# Notebook: a nanobody against muconolactone delta-isomerase

The target is muconolactone delta-isomerase from Actinomycetes.

Target sequence: MRMVMTMQMETEAANRAIADGSLATVMDSMMERVNPEAVYYTTRDGMRTAYVFFELNEPAQMMDVAEPLFVGLKAKIDFAPAMTPDDVRQGMSRLSKR

Starting nanobody, numbered sequentially along the chain: EVQLVESGGGLVQAGGSLRLFCAASGFNVNYFAIAWLRQAPGKRREWVALIEMFGDTKYADSVKDRFTISRDNAKNTVSLQMNSLKPEDTAIYFCARVRAGDYVLWGQGTQVTVSS

Predicted complex (target, then binder):
């Protein structure tokens, strides 16, 4: 199932991780776990934010992905299913049959 | 399945230039650290260049100012531009994905031969 993770880094934890080089290590580990389709970096709510699009194969993988980010970055994390245009077309087709 | 495939190797005269390509499939090169290494006959595989996840580049002293590593996100490739080639640059060149200082995925390599 295609997912979007919104990961916001606690400001002081991110400052420390940048200063000591551990941000790269935490992000490398996350990339290996998710093998992302796409990653976008921005700010949201005044916090460093990543939007990570990836394939979730089973629910337990949410813990594998999230736990190191909670510990390493004191991250605020949301997961949601994500739809492609093809998924939207399929959903619209199902609605029209109802 | 994740793969790296090197290309662009060949025979070149000393002082010449060559561009190597590392094509990735099954993952996006933009989100990983990628390195080039080389192995000369009878020698250990040695590191040549690195491009980190956030774009910083590093080079072995022996190739500094002659070689340039770069990413092409549209083609999902990492390349190595090699200028001012010397006979001692003759080797099999490999690209590898890097994780926490270790090499975790390798290509099969491409031969570069620099003649005098």
């Amino acid at each position: 199932m295609r997912m979007v993770m919104t990961m916001q880094m606690e400001t002081e934890a991110a400052n420390r991780a940048i200063a000591d080089g551990s941000l790269a290590t935490v992000m490398d580990s996350m990339m290996e776990r998710v093998n992302p389709e796409a990653v976008y970096y921005t700010t949201r709510d005044g916090m460093r934010t990543a939007y990570v699009f990836f394939e979730l194969n089973e629910p337990a993988q949410m813990m594998d992905v999230a736990e190191p980010l909670f510990v390493g970055l004191k991250a605020k994390i949301d997961f949601a299913p994500a739809m492609t245009p093809d998924d939207v077309r399929q959903g619209m087709s199902r609605l029209s049959k109802r | 399945e994740v793969q790296l495939v090197e290309s662009g190797g060949g025979l070149v005269q000393a002082g010449g230039s060559l561009r190597l390509f590392c094509a990735a499939s099954g993952f996006n090169v933009n989100y990983f650290a990628i390195a080039w290494l080389r192995q000369a006959p009878g020698k250990r595989r040695e590191w040549v260049a690195l491009i980190e996840m956030f774009g910083d580049t590093k080079y072995a002293d022996s190739v500094k100012d002659r070689f340039t590593i770069s990413r092409d996100n549209a083609k999902n490739t990492v390349s190595l531009q090699m200028n001012s080639l010397k006979p001692e640059d003759t080797a099999i060149y490999f690209c590898a994905r890097v994780r926490a200082g270790d090499y975790v995925l390798w290509g099969q390599g491409t031969q570069v031969t620099v003649s005098s």

Every structure and every binding outcome here is a prediction computed from a modelled interface; none was measured.

## CDR1 and CDR2 over the target helix

The first variant was Y31->F/A33->R/M53->R. In CDR1, Y31 packed against the target's M31, P36, A38 and V39, and its side chain hydrogen-bonded to the backbone of V39; A33 had no steady contact. In CDR2, M53 packed on M27 and M31. For this variant, the predicted binding affinity improved greatly, and it became the working design. F31 lost the hydrogen bond but kept the packing and added E37. R33 and R53 both formed salt bridges with D28 on the target helix. Two positive charges meeting an acidic residue probably helped, though the three substitutions were not separated.

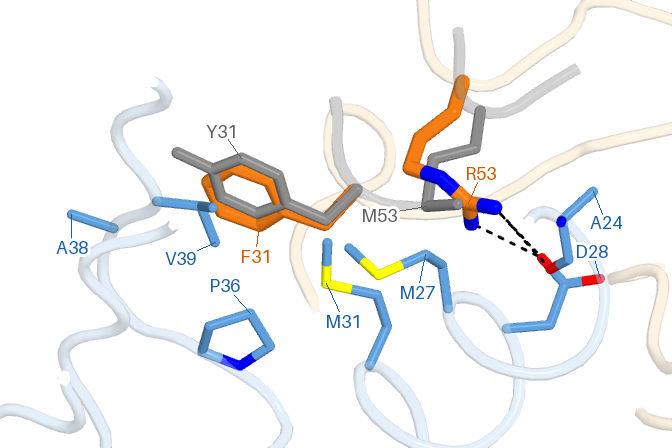
Close-up of Y31->F/M53->R, with the old side chains gray, the new ones orange, and target residues including M27, D28, M31 and V39 blue. The close-ups each come from a single predicted structure, whose polar contacts are dashed; some don't hold up in repeat predictions, and the text doesn't count them.

Next came F32->Y/R33->S/V104->T. F32 packed on the target's M31 and E32, R33 held its salt bridge with D28, and V104 in CDR3 sat at the margin of E32. With these substitutions, the binder may well bind the target much less avidly, by prediction, so the working design stayed. The model gave no reliable placement for the new residues. Serine cannot replace arginine's charge, which may be part of the loss, but the three changes cannot be told apart.

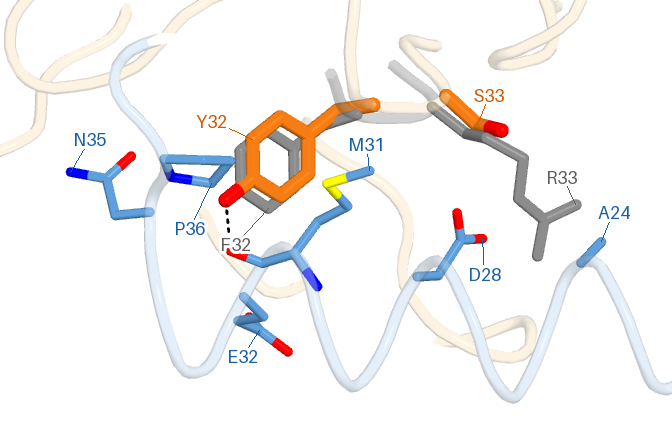
Close-up of F32->Y/R33->S near the target's D28, M31 and E32.

## The edge of CDR1

F27->N was tried alone. F27 lies at the start of CDR1 and made only marginal contact with the target's N35. In silico, the variant's affinity declined sharply relative to the working design, which was kept. No trustworthy pose emerged for N27. So slight a contact does not explain so large a predicted loss; the aromatic ring may matter more to the loop itself than to the target.

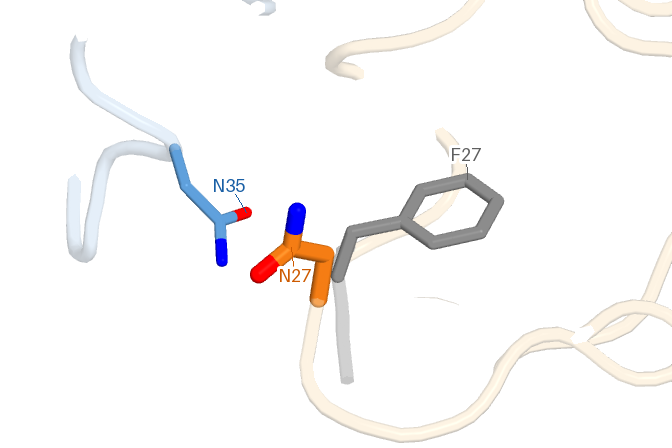
Close-up of F27->N, laid onto the earlier design's pose, beside the target's N35.

The N30->Q/R33->K/K58->N variant touched CDR1 twice and CDR2 once. Only R33 had a steady target contact, the salt bridge with D28. As far as binding the target goes, the combination was predicted to be detrimental, and it was not carried forward. K33 kept the salt bridge, while Q30 and N58 still reached nothing. Elsewhere, the side chain of the binder's N28 gained a hydrogen bond to the backbone of E37, and R53 packed on M31, but R99 lost its salt bridge with E32. That lost charge pairing may have outweighed the gains.

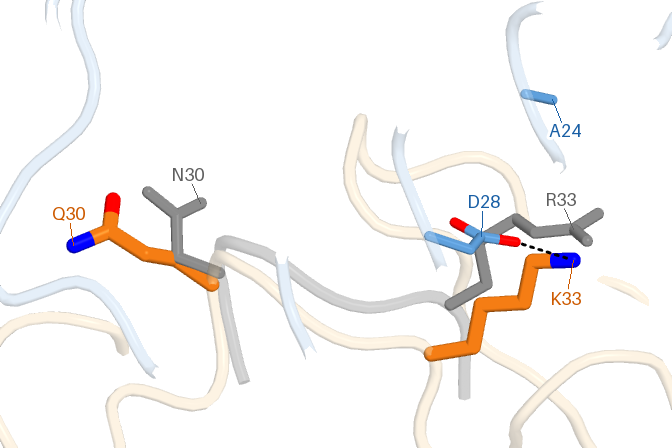
Close-up of N30->Q/R33->K near the target's A24 and D28.

## CDR2 and CDR3 around D28 and E32

R53->P/R99->N/A100->G followed. R53 packed on the target's M27 and bridged to D28; in CDR3, R99 packed on and bridged to E32, and A100 packed on T25. Should these substitutions be made, recognition of the target is predicted to deteriorate badly, so the working design stood. The new residues could not be placed with confidence. The variant removed two positive charges facing acidic residues, a likely cost, but the group did not show which change mattered.

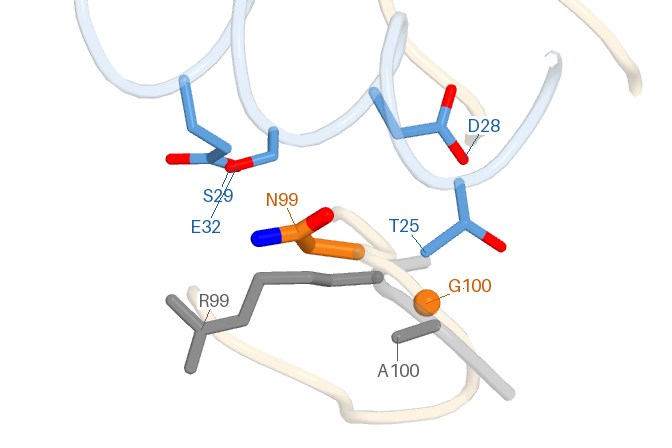
Close-up of R99->N/A100->G near the target's T25, D28 and E32.

R33->N tested the CDR1 arginine by itself, replacing the salt bridge with D28. Entry — R33->N, binder against the target: a large predicted regression from the working design, which was retained. N33 kept only a marginal contact with D28. The binder's F31 also lost its packing on M31, and R99 its salt bridge with E32. Asparagine is neutral, so it could not pair with the aspartate's charge.

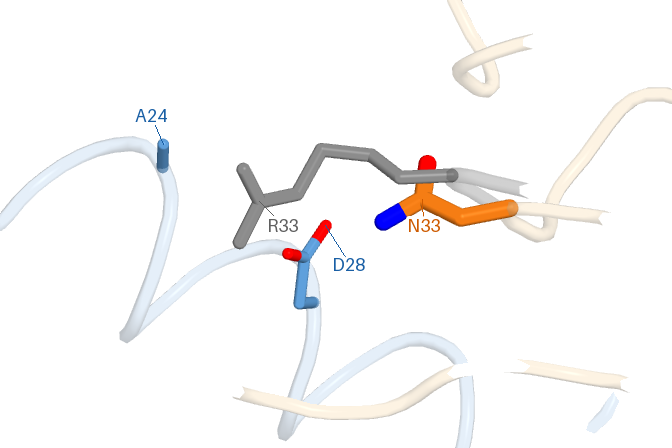
Close-up of R33->N beside the target's A24 and D28.

R53->P then isolated one part of an earlier combination. R53 still packed on M27 and bridged to D28. For this variant, the predicted binding affinity declined greatly, and the working design was unchanged. P53 had no dependable pose. Proline carries no charge to pair with D28, which probably accounts for some of the loss. This change alone was enough for a large predicted drop, so the earlier triple gives no clear evidence against its other two substitutions.

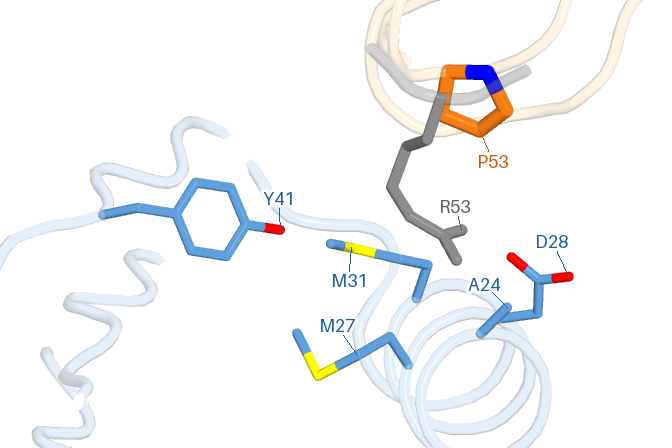
Close-up of R53->P near the target's M27, D28 and M31.

## The CDR1 aromatic and CDR3

F31->L/V98->I/R99->K spanned two loops. F31 packed on the target's M31, P36, E37, A38 and V39; V98 was at the fringe of D28; R99 packed on and bridged to E32. With these substitutions, the binder may well bind the target far less avidly, by prediction, and the variant was set aside. None of the three new side chains was modelled reliably. Leucine lacks the flat aromatic ring of F31, while lysine keeps the positive charge of R99, so losing the ring is one plausible cause, not an isolated one.

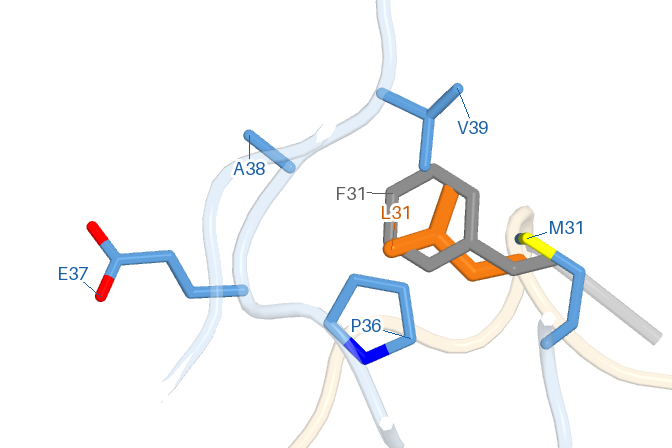
Close-up of F31->L against the target's M31, P36, A38 and V39.

A100->G changed one small CDR3 residue, whose methyl group packed on the target's T25. In silico, the variant's affinity improved over the working design, and A100->G was carried forward. G100 gave up the T25 packing, and its backbone formed a hydrogen bond to D28. With no side chain in the way, the backbone may approach the helix more easily.

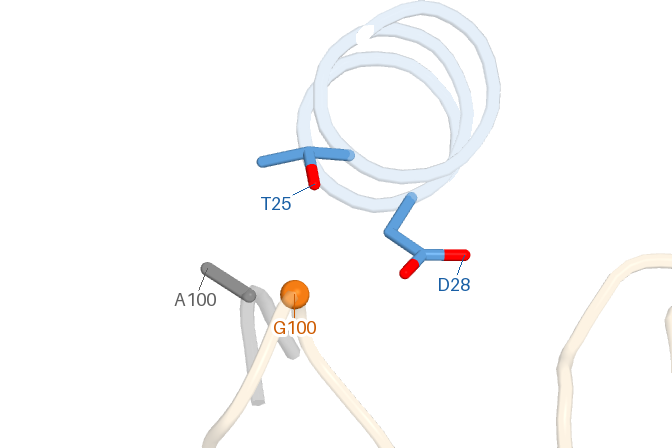
Close-up of A100->G near the target's T25 and D28.

R99->D reversed a charge in the same loop, where R99 packed on and bridged to E32. As far as binding the target goes, this substitution was predicted to be detrimental, so the new working design remained in place. D99 sat close to both D28 and E32, and repulsion between like negative charges is the likely reason.

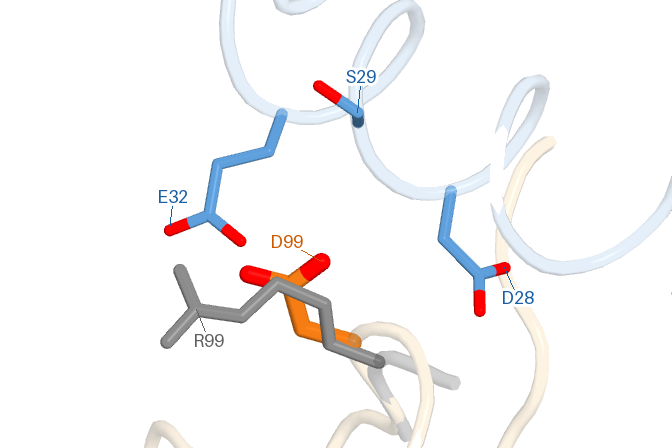
Close-up of R99->D near the target's D28 and E32.

## All three loops together

F27->L/R53->Q/R97->K came next. F27 was marginal to N35, R53 packed on M27 and bridged to D28, and R97 in CDR3 bridged to E32. Should these substitutions be made, recognition of the target is predicted to deteriorate greatly; none was kept. The replacements had no well-defined positions. Glutamine is polar but uncharged, so it could not restore the salt bridge of R53, though the other two changes may have contributed.

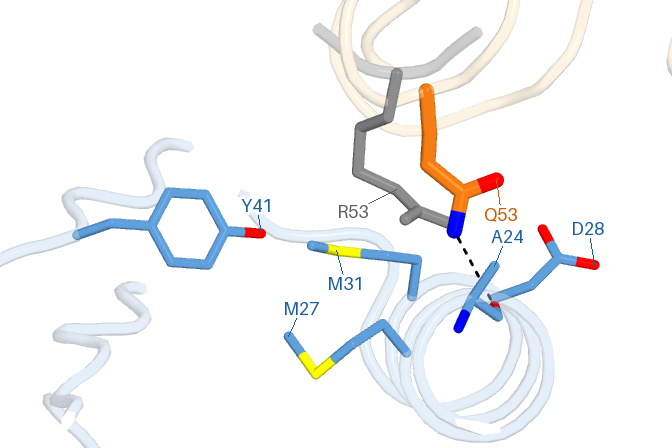
Close-up of R53->Q near the target's M27, D28 and M31.

The N28->I/N30->Q/E52->G variant changed residues with little direct contact: N28 was marginal to the target's N35, and N30 and E52 had no steady partner. Entry — N28->I/N30->Q/E52->G, binder against the target: a predicted improvement on the working design, and all three were carried forward. I28 packed on E37, while Q30 and G52 still made no steady contact. R53 added packing on M31 and a side-chain hydrogen bond to the backbone of A24, though F31 lost its packing on M31. Removing the negative charge of E52, next to R53, may have freed the arginine for the target, but the substitutions were never separated.

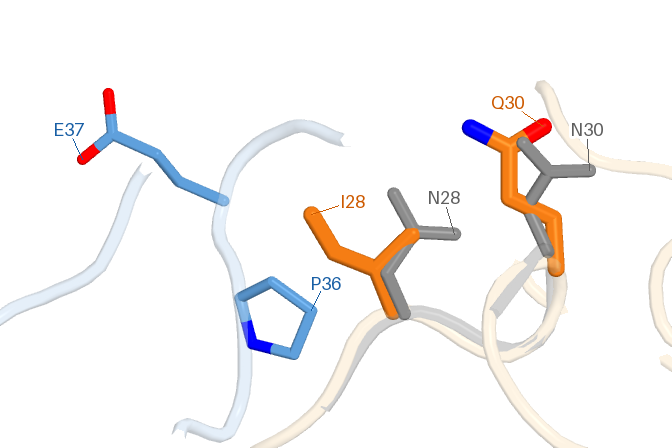
Close-up of N28->I/N30->Q near the target's P36 and E37.

R53->L/F54->L/V98->I followed. R53 now held A24, M27, D28 and M31, F54 packed on Y41, and V98 stayed marginal to D28. For this variant, the predicted binding affinity declined greatly, leaving the working design as it was. L53 kept only the packing on M27, L54 had no steady contact, and I98 remained marginal. Leucine at 53 could supply grease but not charge, which probably hurt.

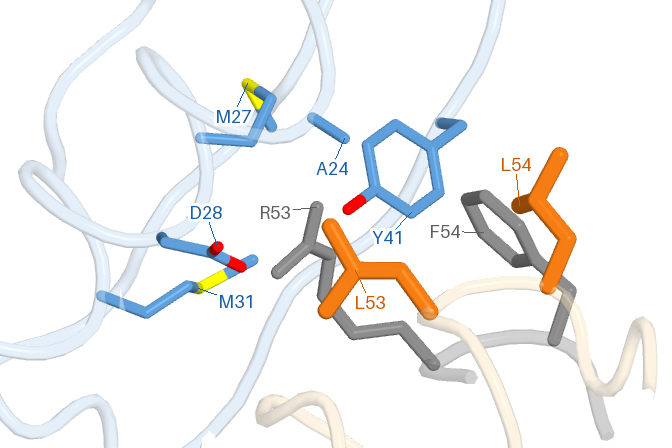
Close-up of R53->L/F54->L near the target's M27, D28 and Y41.

## Returning to the loop edges

F27->Q again replaced the aromatic that lay at the margin of N35. With this substitution, the binder may well bind the target less avidly, by prediction, and F27 was kept. Q27 had the same marginal contact, but the binder's F32 lost its packing on E32. The direct contact at 27 therefore does not explain the decline; a supporting role for the ring remains a guess.

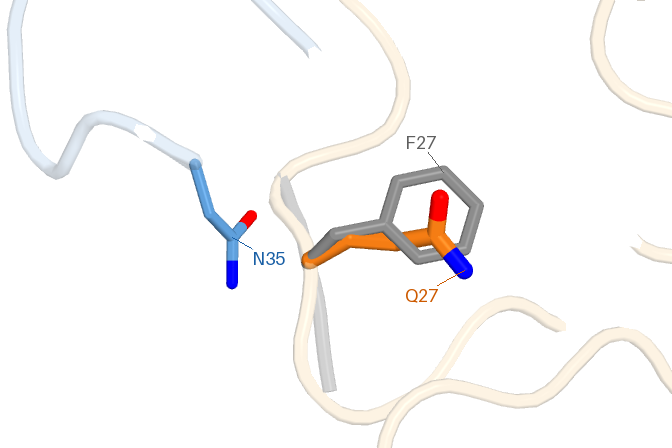
Close-up of F27->Q beside the target's N35.

G100->R put a long, charged side chain where the backbone of G100 hydrogen-bonded to D28. In silico, the variant's affinity declined sharply relative to the working design, and glycine stayed. R100 packed on T25, but the hydrogen bond was gone. The bulk of arginine probably kept the backbone from D28, and its positive charge did not compensate.

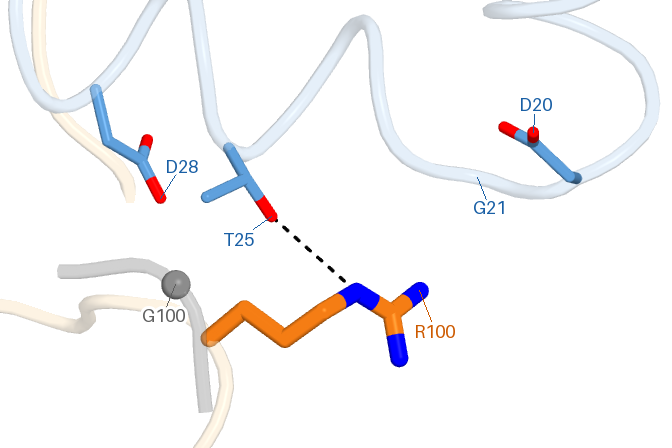
Close-up of G100->R near the target's T25 and D28.

I28->R/F31->V/R53->M altered three contact residues. I28 packed on E37, F31 on P36, A38 and V39, and R53 held A24, M27, D28 and M31. As far as binding the target goes, the combination was predicted to be strongly detrimental and was dropped. No new contact could be assigned with confidence. Methionine has no charge for D28, and valine no aromatic ring, but their shares of the loss are unknown.

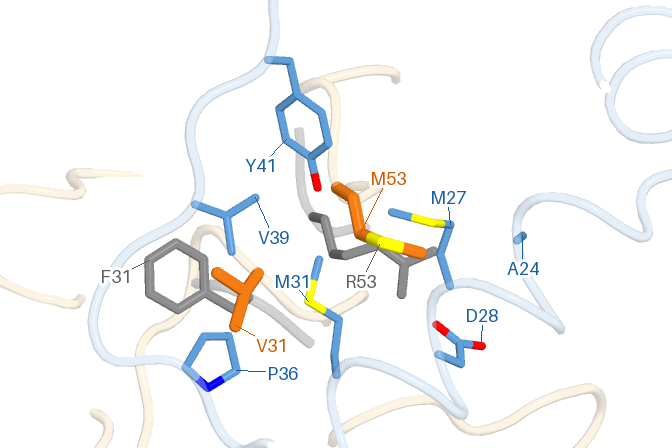
Close-up of F31->V/R53->M near the target's D28, M31, P36 and V39.

G26->S/F32->I/R97->Q also spanned CDR1 and CDR3. The backbone of G26 hydrogen-bonded to N35, F32 packed on M31 and E32, and R97 bridged to E32. Should these substitutions be made, recognition of the target is predicted to deteriorate greatly, so they were rejected. The model left the new residues unresolved. Glutamine cannot form the salt bridge of R97, a probable but unisolated cost.

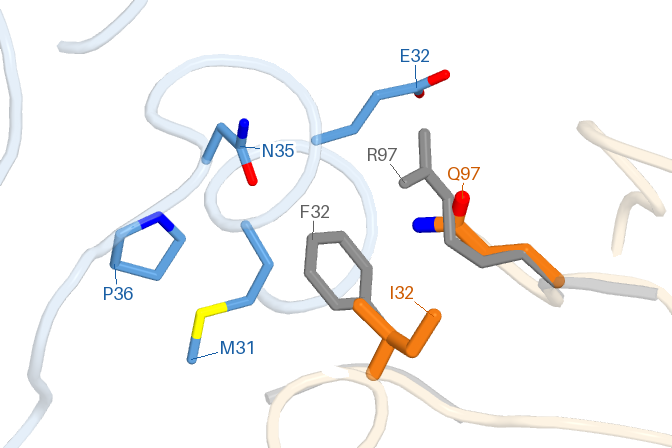
Close-up of F32->I/R97->Q, laid onto the earlier design's pose, near the target's M31, E32 and N35.

The overall best was therefore the working design carrying N28->I/N30->Q/Y31->F/A33->R/E52->G/M53->R/A100->G, predicted to bind far better than the starting nanobody.

Final sequence: EVQLVESGGGLVQAGGSLRLFCAASGFIVQFFRIAWLRQAPGKRREWVALIGRFGDTKYADSVKDRFTISRDNAKNTVSLQMNSLKPEDTAIYFCARVRGGDYVLWGQGTQVTVSS

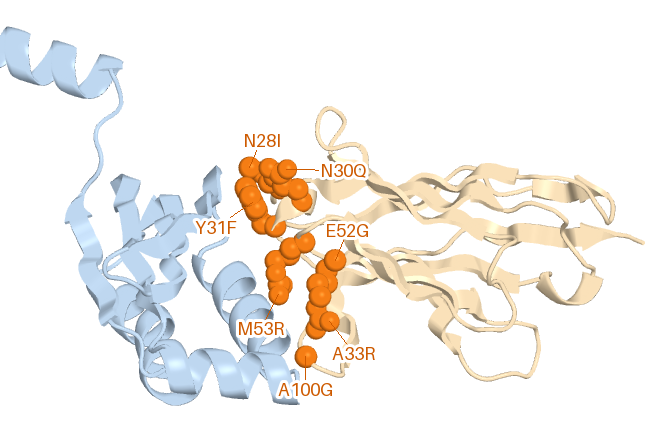
The whole final complex, with the target pale blue, the binder pale orange, and the side chains that differ from the start shown as orange spheres.

## What this target wants from a binder

The predictions favor positive charge over the helix residues D28 and E32. Arginines at 33 and 53 face D28, and those at 97 and 99 face E32. Losing the charge at 33 or 53 was costly even as a single change, and a negative charge at 99 was unfavorable. Lysine is a doubtful substitute: it kept the bridge at 33, but every variant containing a new lysine declined alongside other changes.

Aromatic side chains are favored at 31 and 32, against M31 and the P36 to V39 stretch, and at 54, against Y41. The evidence there comes only from combinations. Phenylalanine at 27 is also worth keeping, although its contacts do not say why.

Position 100 favors glycine: alanine was predicted to be weaker and arginine much weaker. Isoleucine at 28 and glycine at 52 belong to a favorable set whose individual effects remain unknown. The main things to avoid are neutral replacements for the arginines at 33 and 53, acid near D28 and E32, and bulk at 100.